# Fitting a minibinder to a bacterial nucleotidyl transferase domain

A protein surface that mixes acidic and nonpolar side chains poses a chemical problem. A binder gains by covering the nonpolar groups, but any charge it shields from water needs a new polar partner. The site considered here, on a bacterial polymerase nucleotidyl transferase domain-containing protein, has such a mixture, spread over a helix, a strand and a loop.

Target sequence: MALGLSEKEQLVLRKFRIAIEEALGRALVEVRLFGSKARGDAREDSDIDVLIIADGDWHMCDVVYSIVTDILLEEGVCISPKVINKRDYDHLHKIRTPFIKNVTREGIVI

Starting minibinder, 82 residues: MSPAERARLTLAAYLRNNGGRPDDLSHRIAKRYIRALVAEGVLPDRWVESTVSIAVRPDGRIRLRLRARPDGRVVREVEVRQ

This is the structural model for those sequences.
């Protein structure tokens, strides 16, 4: 079992990744797993933390949360998304905020 | 399992796991539940776009309060059963 994800969680995360790309298209920059599931120290009932970086409009949060809701209803797996605009991410990355340092150190691009 | 039943059980489990504190995701699930009840003929069509508030009672039971969108003053309560 790699990366602290069960086989079901890995399949669900792949389903999520595909749905996000279909919904955001060229606006999607990166999806990154982070948090306890990326570190490998998650408890079984922990959420799956994902960062979504996208270059687009303010409606992206609604789209992402709609997909998260669908997956929770269909699969019983709770994904906890953090949606950041590419410009804001680059700024936070340049000033090296604690969150960005942690995601860079432990996060896994998916 | 019907869409309404799935949404009902999902909402109950989600709120149980988060300590009974409604948040944005619980409200989205609740709206899905109401829309499913309308689609299944349990609630009249006027509730499909209702504003939904969630109250969790001390005994853990969940009550939804609906306000019809065009009127805003019409209130209906739906109890979410386990």
């Amino acid at each position: 079992m790699a990366l602290g994800l069960s086989e079901k969680e890995q399949l669900v995360l792949r389903k999520f990744r595909i749905a996000i790309e279909e919904a955001l298209g060229r606006a999607l920059v990166e999806v990154r797993l982070f948090g306890s599931k990326a570190r490998g120290d998650a408890r079984e009932d922990s959420d799956i933390d994902v960062l979504i970086i996208a270059d687009g409009d303010w409606h992206m949060c609604d789209v992402v949360y709609s997909i998260v809701t669908d997956i929770l209803l269909e699969e019983g797996v709770c994904i906890s998304p953090k949606v950041i605009n590419k410009r804001d991410y680059d700024h936070l990355h340049k000033i090296r905020t604690p969150f960005i340092k942690n995601v860079t150190r432990e996060g896994i691009v998916i | 399992m019907s869409p309404a039943e799935r949404a009902r059980l999902t909402l109950a489990a989600y709120l149980r796991n988060n300590g009974g504190r409604p948040d944005d995701l619980s409200h989205r699930i609740a709206k899905r539940y109401i829309r499913a009840l309308v689609a299944e003929g349990v609630l009249p069509d006027r509730w499909v776009e209702s504003t939904v508030s969630i109250a969790v009672r001390p005994d853990g039971r969940i009550r939804l309060r609906l306000r019809a969108r065009p009127d805003g003053r019409v209130v209906r309560e739906v109890e979410v059963r386990q």

All structures here are computer models, and all effects on binding are predicted from them rather than measured. Each variant is compared with its parent, the best design up to that point, and every swap is made in the binder.

## 1. Y14→M and I29→S

Against the parent, Y14→M with I29→S is predicted to bind more weakly. Helix 1 trades an aromatic ring for a flexible chain, and helix 2 trades a branched hydrocarbon for a small polar group. Neither design docks reliably, so contacts cannot explain the difference.

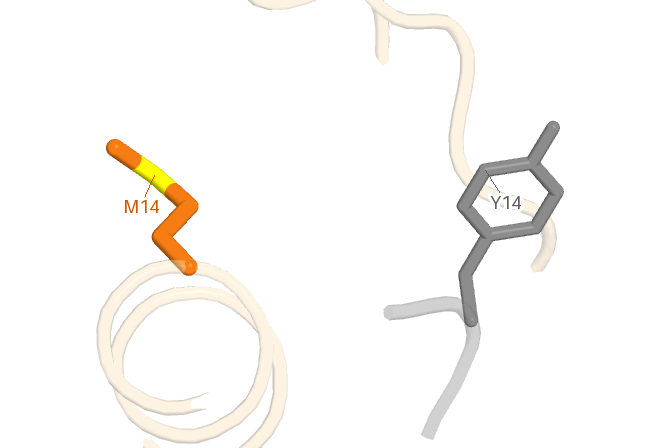
Y14→M, with the old binder laid onto the new pose and no target residue near enough to draw; close-ups show old side chains in gray, new ones in orange and target residues in blue. Throughout, dashed lines are the polar contacts of just the one model drawn; the discussion ignores those that don't recur across predictions.

## 2. A7→G and Y14→Q

When A7→G and Y14→Q are applied, binding is expected to weaken. Both sit in helix 1, where glycine may loosen the backbone and glutamine removes aromatic surface. With no dependable placement for either design, these remain possibilities.

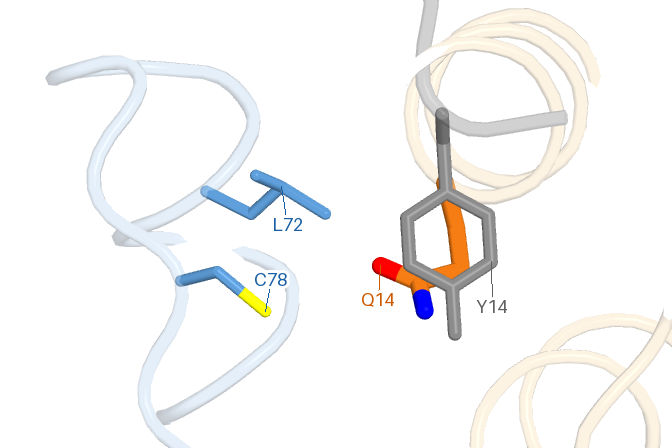
Y14→Q, with target L72 and C78.

## 3. D24→P and L25→D

D24→P and L25→D, applied to helix 2, yield a looser predicted binder. Together they move a negative charge along by one position and remove a large nonpolar side chain. The binding geometry is still uncertain and offers no explanation. The starting design remains the parent.

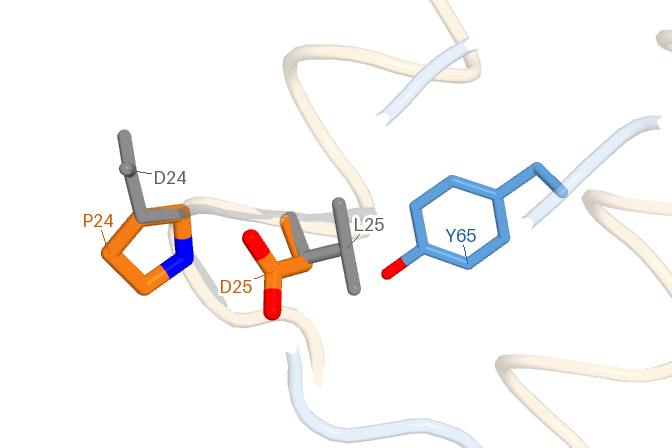
L25→D and D24→P beside target Y65, with the old binder laid onto the new pose.

## 4. N17→K and D24→P

N17→K with D24→P appears to improve predicted binding greatly. The binder now takes up a defined position. Its K17, in helix 1, reaches the target's acidic loop, forming a salt bridge with D47 and a hydrogen bond to the backbone of D45.

Binder P24 makes no consistent target contact, though proline may help shape helix 2. Charge pairing is an attractive explanation, but neither swap is tested alone, so the gain belongs to the pair. Both are carried forward.

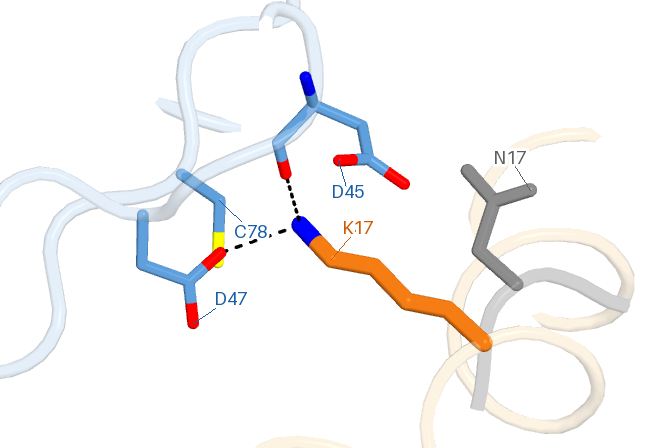
N17→K, with target D45, D47 and C78.

## 5. T10→K and I29→E

Compared with the parent, T10→K with I29→E is computed to be far weaker. In the parent, T10 of helix 1 rests against target L72 and L73, and I29 of helix 2 also meets target L72. The variant has no reliable docking position. Placing charges against leucines is probably costly, although either swap could dominate.

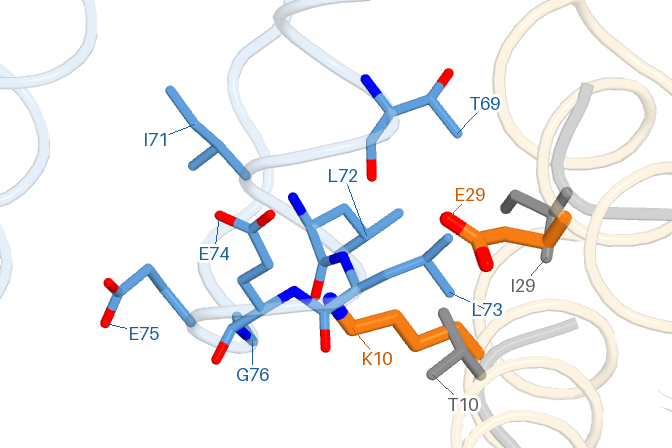
T10→K and I29→E laid onto the earlier design's pose, with nearby target residues including T69, L72 and L73.

## 6. I29→V

When I29→V is applied, modelled binding strengthens. Isoleucine sits against target L72, whereas valine, one carbon smaller, only grazes target T69, L72 and L73. Meanwhile binder Y14 gains contact with target L72. Trimming one side chain may let another settle closer while keeping the region nonpolar. V29 joins the parent.

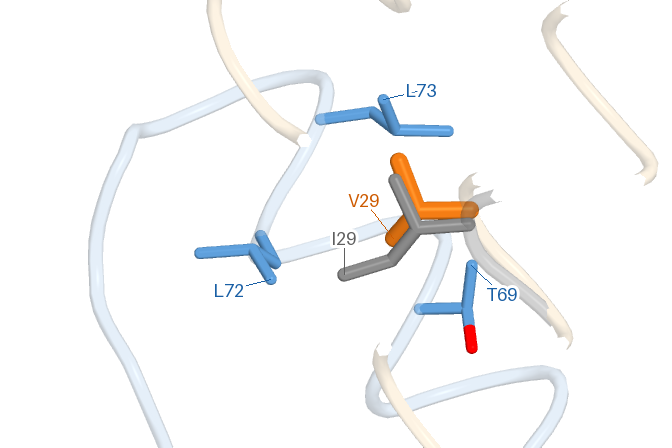
I29→V, with target T69, L72 and L73.

## 7. R6→V

R6→V, applied to helix 1, yields a much looser predicted binder. The arginine only brushes target L73, yet the valine variant loses its defined placement. So light a contact does not explain the loss. Valine's lower preference for helices may contribute.

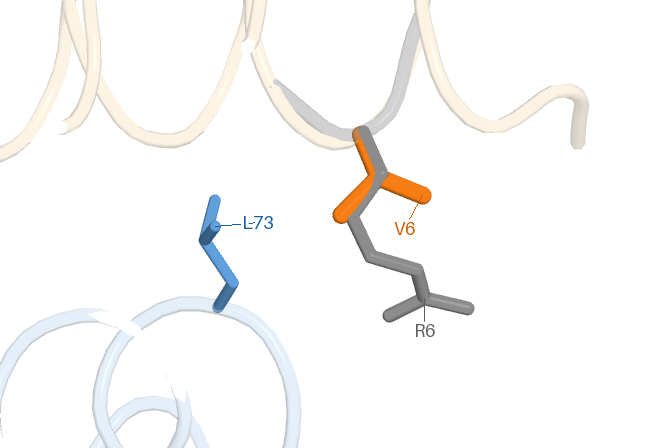
R6→V laid onto the earlier design's pose, with target L73.

## 8. Y14→T

Y14→T appears to impair binding in the model. From helix 1, the tyrosine spans target L72 and the strand residue C78. Threonine just reaches L72, and binder L25 also loses contact with target V68. The shorter side chain presumably cannot fill the space between the target's helix and strand.

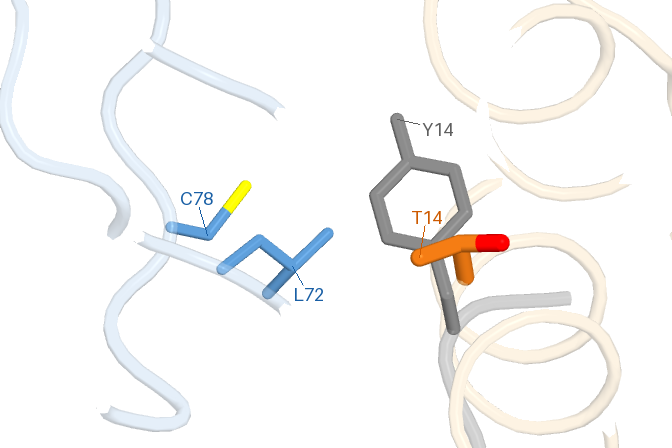
Y14→T, with target L72 and C78.

## 9. R28→Y

Relative to the parent, R28→Y is predicted to be far weaker. The arginine, in helix 2, forms a salt bridge with target D62, hydrogen-bonds to its backbone and lies along target Y65 and T69. Tyrosine keeps only the Y65 contact.

Elsewhere, binder T10 lets go of target L73, and binder L25 exchanges target T69 and L72 for Y65. Binder Y14 gains a hydrogen bond to the backbone of target I79, which seems too little to repay the lost polar bonds and packing.

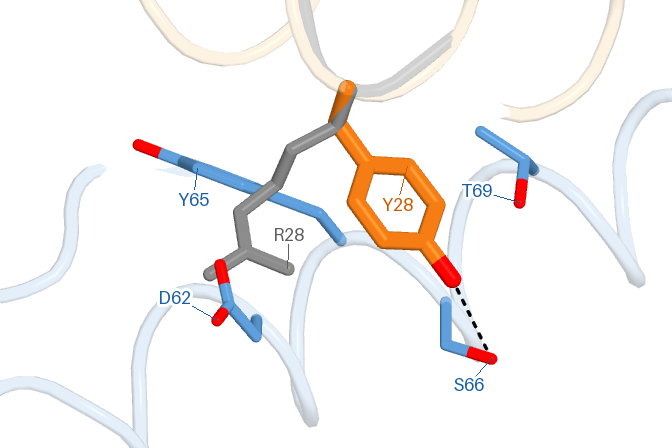
R28→Y beside target D62, Y65, S66 and T69, with the old binder laid onto the new pose.

## 10. L25→D and R32→K

When L25→D and R32→K are applied to helix 2, binding is expected to weaken sharply. The parent's L25 covers target V68, T69 and L72, while its R32 lies across target T69 and L73 and pairs with D70. The variant cannot be placed with confidence. Lysine keeps the positive charge, so an aspartate facing nonpolar surface is the likelier cause, but the effects are not separated.

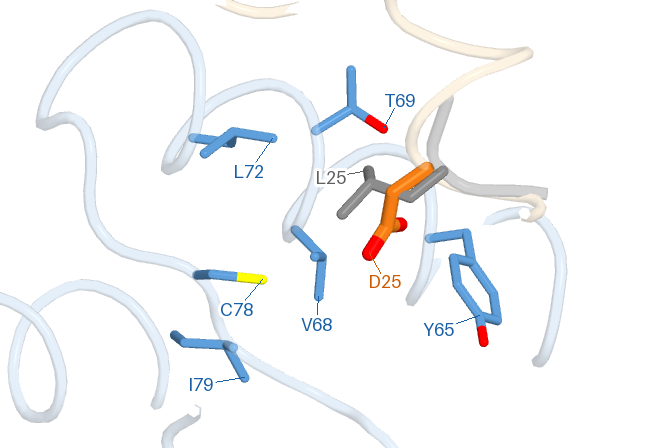
L25→D laid onto the earlier design's pose, with target residues including Y65, V68, T69 and L72.

## 11. A7→G

A7→G, applied alone, yields a far looser binder by prediction. The alanine makes only glancing contact with target L73, but with glycine no dependable complex emerges. Glycine allows the backbone many more conformations, so a less stable helix 1 is a more plausible cause than the lost contact.

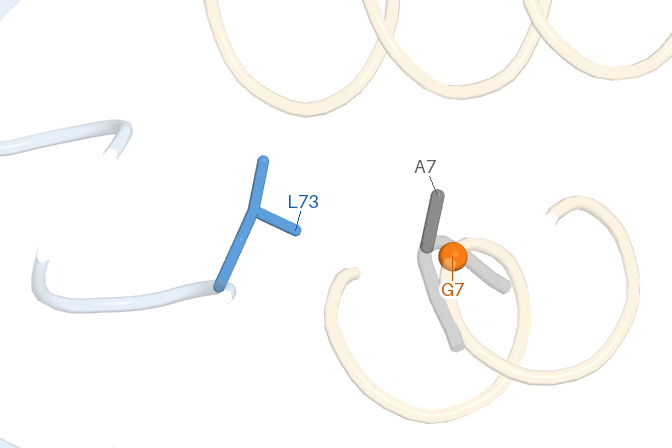
A7→G laid onto the earlier design's pose, with target L73.

## 12. R32→H

R32→H appears to impair computed binding. Histidine retains contact with target L73 but gives up both the packing against target T69 and the salt bridge with D70. Shorter and mostly neutral, it probably lacks the reach and charge that suit this position on helix 2.

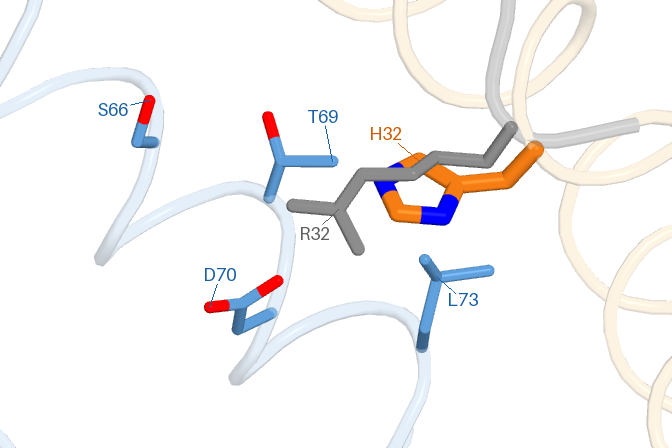
R32→H, with target S66, T69, D70 and L73.

## 13. R28→H

Against the parent, R28→H is predicted to be stronger. The salt bridge with target D62 disappears, but histidine hydrogen-bonds to that residue and fits against target D62, Y65, S66 and T69. Binder P24 and L25 both gain contact with target Y65, and binder R32 adds a hydrogen bond to the backbone of target S66. Binder Y14 loses its contact with target L72.

A compact polar ring may let helix 2 seat more closely while still satisfying the aspartate, which the larger tyrosine fails to engage. H28 is carried forward.

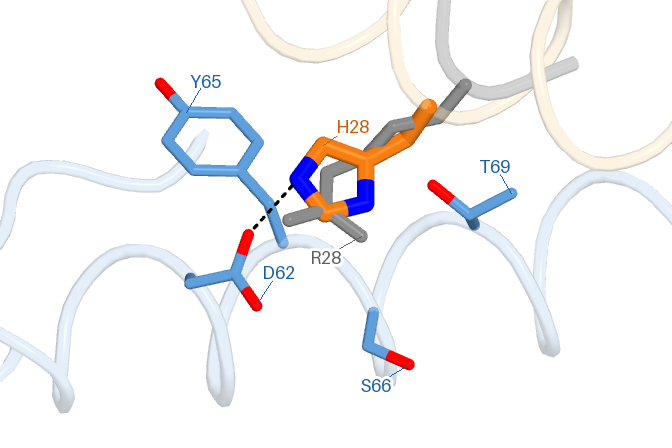
R28→H, with target D62, Y65, S66 and T69.

## 14. R6→P

When R6→P is applied, predicted binding weakens. Both residues merely skim target L73, so the contacts do not account for the difference. Proline has no backbone amide hydrogen and may disturb helix 1.

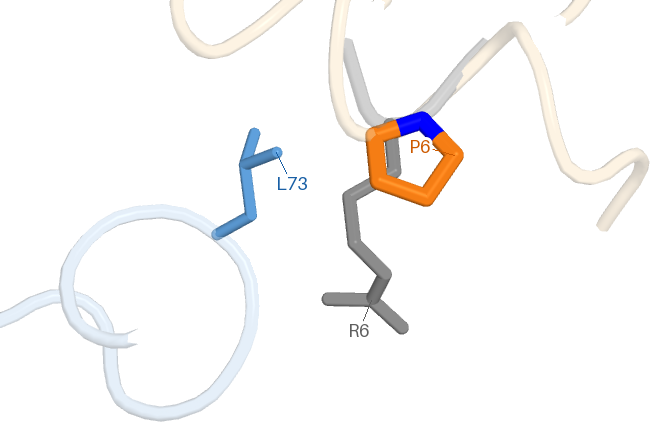
R6→P, with target L73.

## 15. K17→R and H28→Y

K17→R and H28→Y, applied together, yield a much looser modelled binder. The parent's K17 pairs with target D47, and its H28 bonds to target D62 while nestling against Y65, S66 and T69. The variant's placement is uncertain. Arginine preserves the charge, and tyrosine at position 28 also fares badly in variant 9, so suspicion falls on the tyrosine without clearing the other swap.

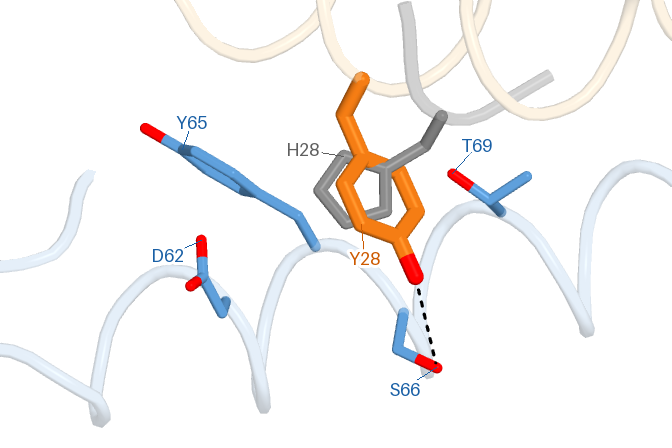
H28→Y, with target D62, Y65, S66 and T69.

## 16. R6→Q and Y14→S

R6→Q with Y14→S appears to impair predicted binding. Glutamine replaces a faint contact with target L73 by a hydrogen bond to its backbone. Serine, however, loses the tyrosine's contact with target C78, and binder L25 parts from target V68. The resemblance to variant 8 suggests that losing the ring outweighs any benefit of the new bond.

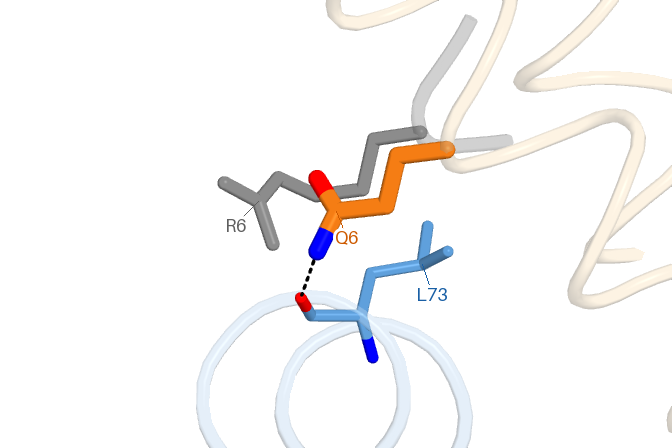
R6→Q, with target L73.

## 17. L25→W and H28→S

Compared with the parent, L25→W with H28→S is computed to be far weaker. Tryptophan keeps target Y65 and V68 but exchanges T69 and L72 for P81, and serine holds none of the histidine's contacts.

The whole binder shifts. Its R6 now meets target T69 and pairs with D70, and its L9 reaches target L73. In return, binder T10 leaves target L73, binder P24 leaves target Y65, and binder R32 loses its bond to the backbone of target S66. Enlarging one side chain while shrinking its neighbor probably spoils the fit of helix 2.

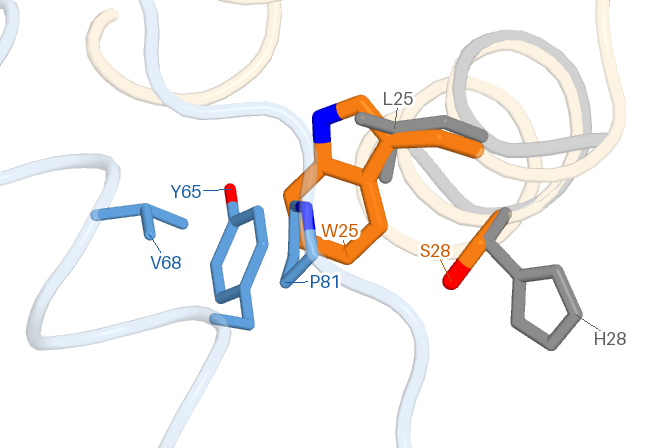
L25→W and H28→S beside target Y65, V68 and P81, with the old binder laid onto the new pose.

## 18. R32→N

When R32→N is applied, binding is expected to weaken greatly. In this parent the arginine hydrogen-bonds to the side chain and backbone of target S66, lies over T69 and L73, and forms a salt bridge with D70. With asparagine, no trustworthy docking remains. As with histidine here, a short, neutral side chain seems unable to do the same work.

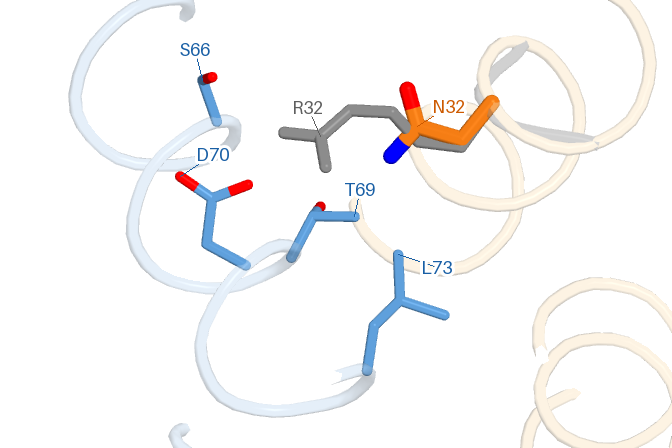
R32→N laid onto the earlier design's pose, with target S66, T69, D70 and L73.

## 19. R46→D and E79→R

R46→D and E79→R, applied together, yield a binder predicted to be about equivalent to the parent. Binder position 46 lies in a loop and position 79 in strand 3. Neither has lasting contact with the target before or after, which may be why the paired charge reversals are tolerated. The parent is retained.

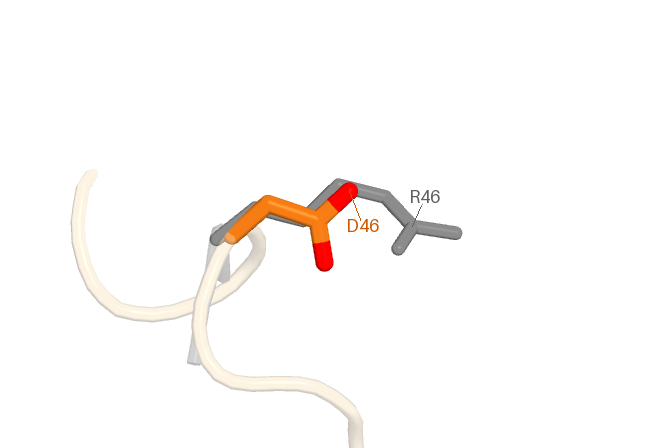
R46→D, with no target residue near enough to draw.

## The resulting design

The best design is variant 13, which carries N17→K, D24→P, R28→H and I29→V. It is predicted to bind far better than the starting design, and its interface is modelled with confidence.

Final sequence: MSPAERARLTLAAYLRKNGGRPDPLSHHVAKRYIRALVAEGVLPDRWVESTVSIAVRPDGRIRLRLRARPDGRVVREVEVRQ

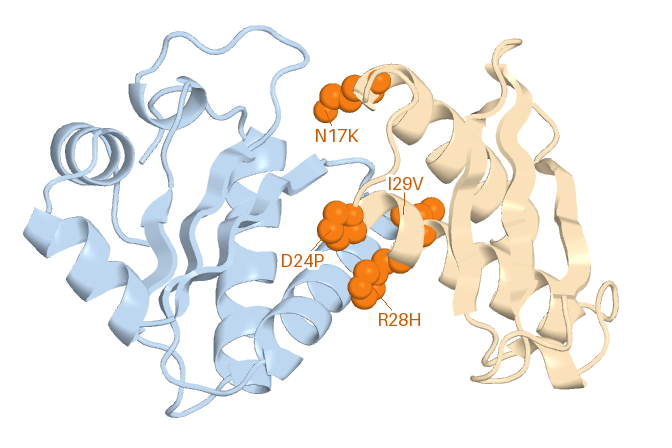
The whole final complex, with the target in pale blue, the binder in pale orange and side chains that differ from the start as orange spheres.

## What this target wants from a binder

The predictions favor a close fit between binder helix 2 and the target helix. Binder position 25 suits a medium-sized nonpolar residue, leucine, over target Y65, V68, T69 and L72, with binder P24 also meeting Y65. Position 28 suits a compact hydrogen-bonding residue, histidine, beside target D62. Position 32 suits a long cation, arginine, which reaches target S66 and D70. The same arginine-to-histidine swap thus helps at one position and hurts a helical turn away.

On helix 1, the favored design sets an uncharged T10 against target L72 and L73, an aromatic Y14 against target C78, and a positive K17 opposite target D47. Lightly engaged binder positions matter too, with the models preferring arginine at 6, alanine at 7 and valine at 29.

The predictions argue against tyrosine at binder position 28, shorter side chains at 14 or 32, and residues with low helix preference at 6 or 7. On the less direct evidence of paired swaps, they also disfavor charges facing the target's nonpolar patch at V68, L72 and L73.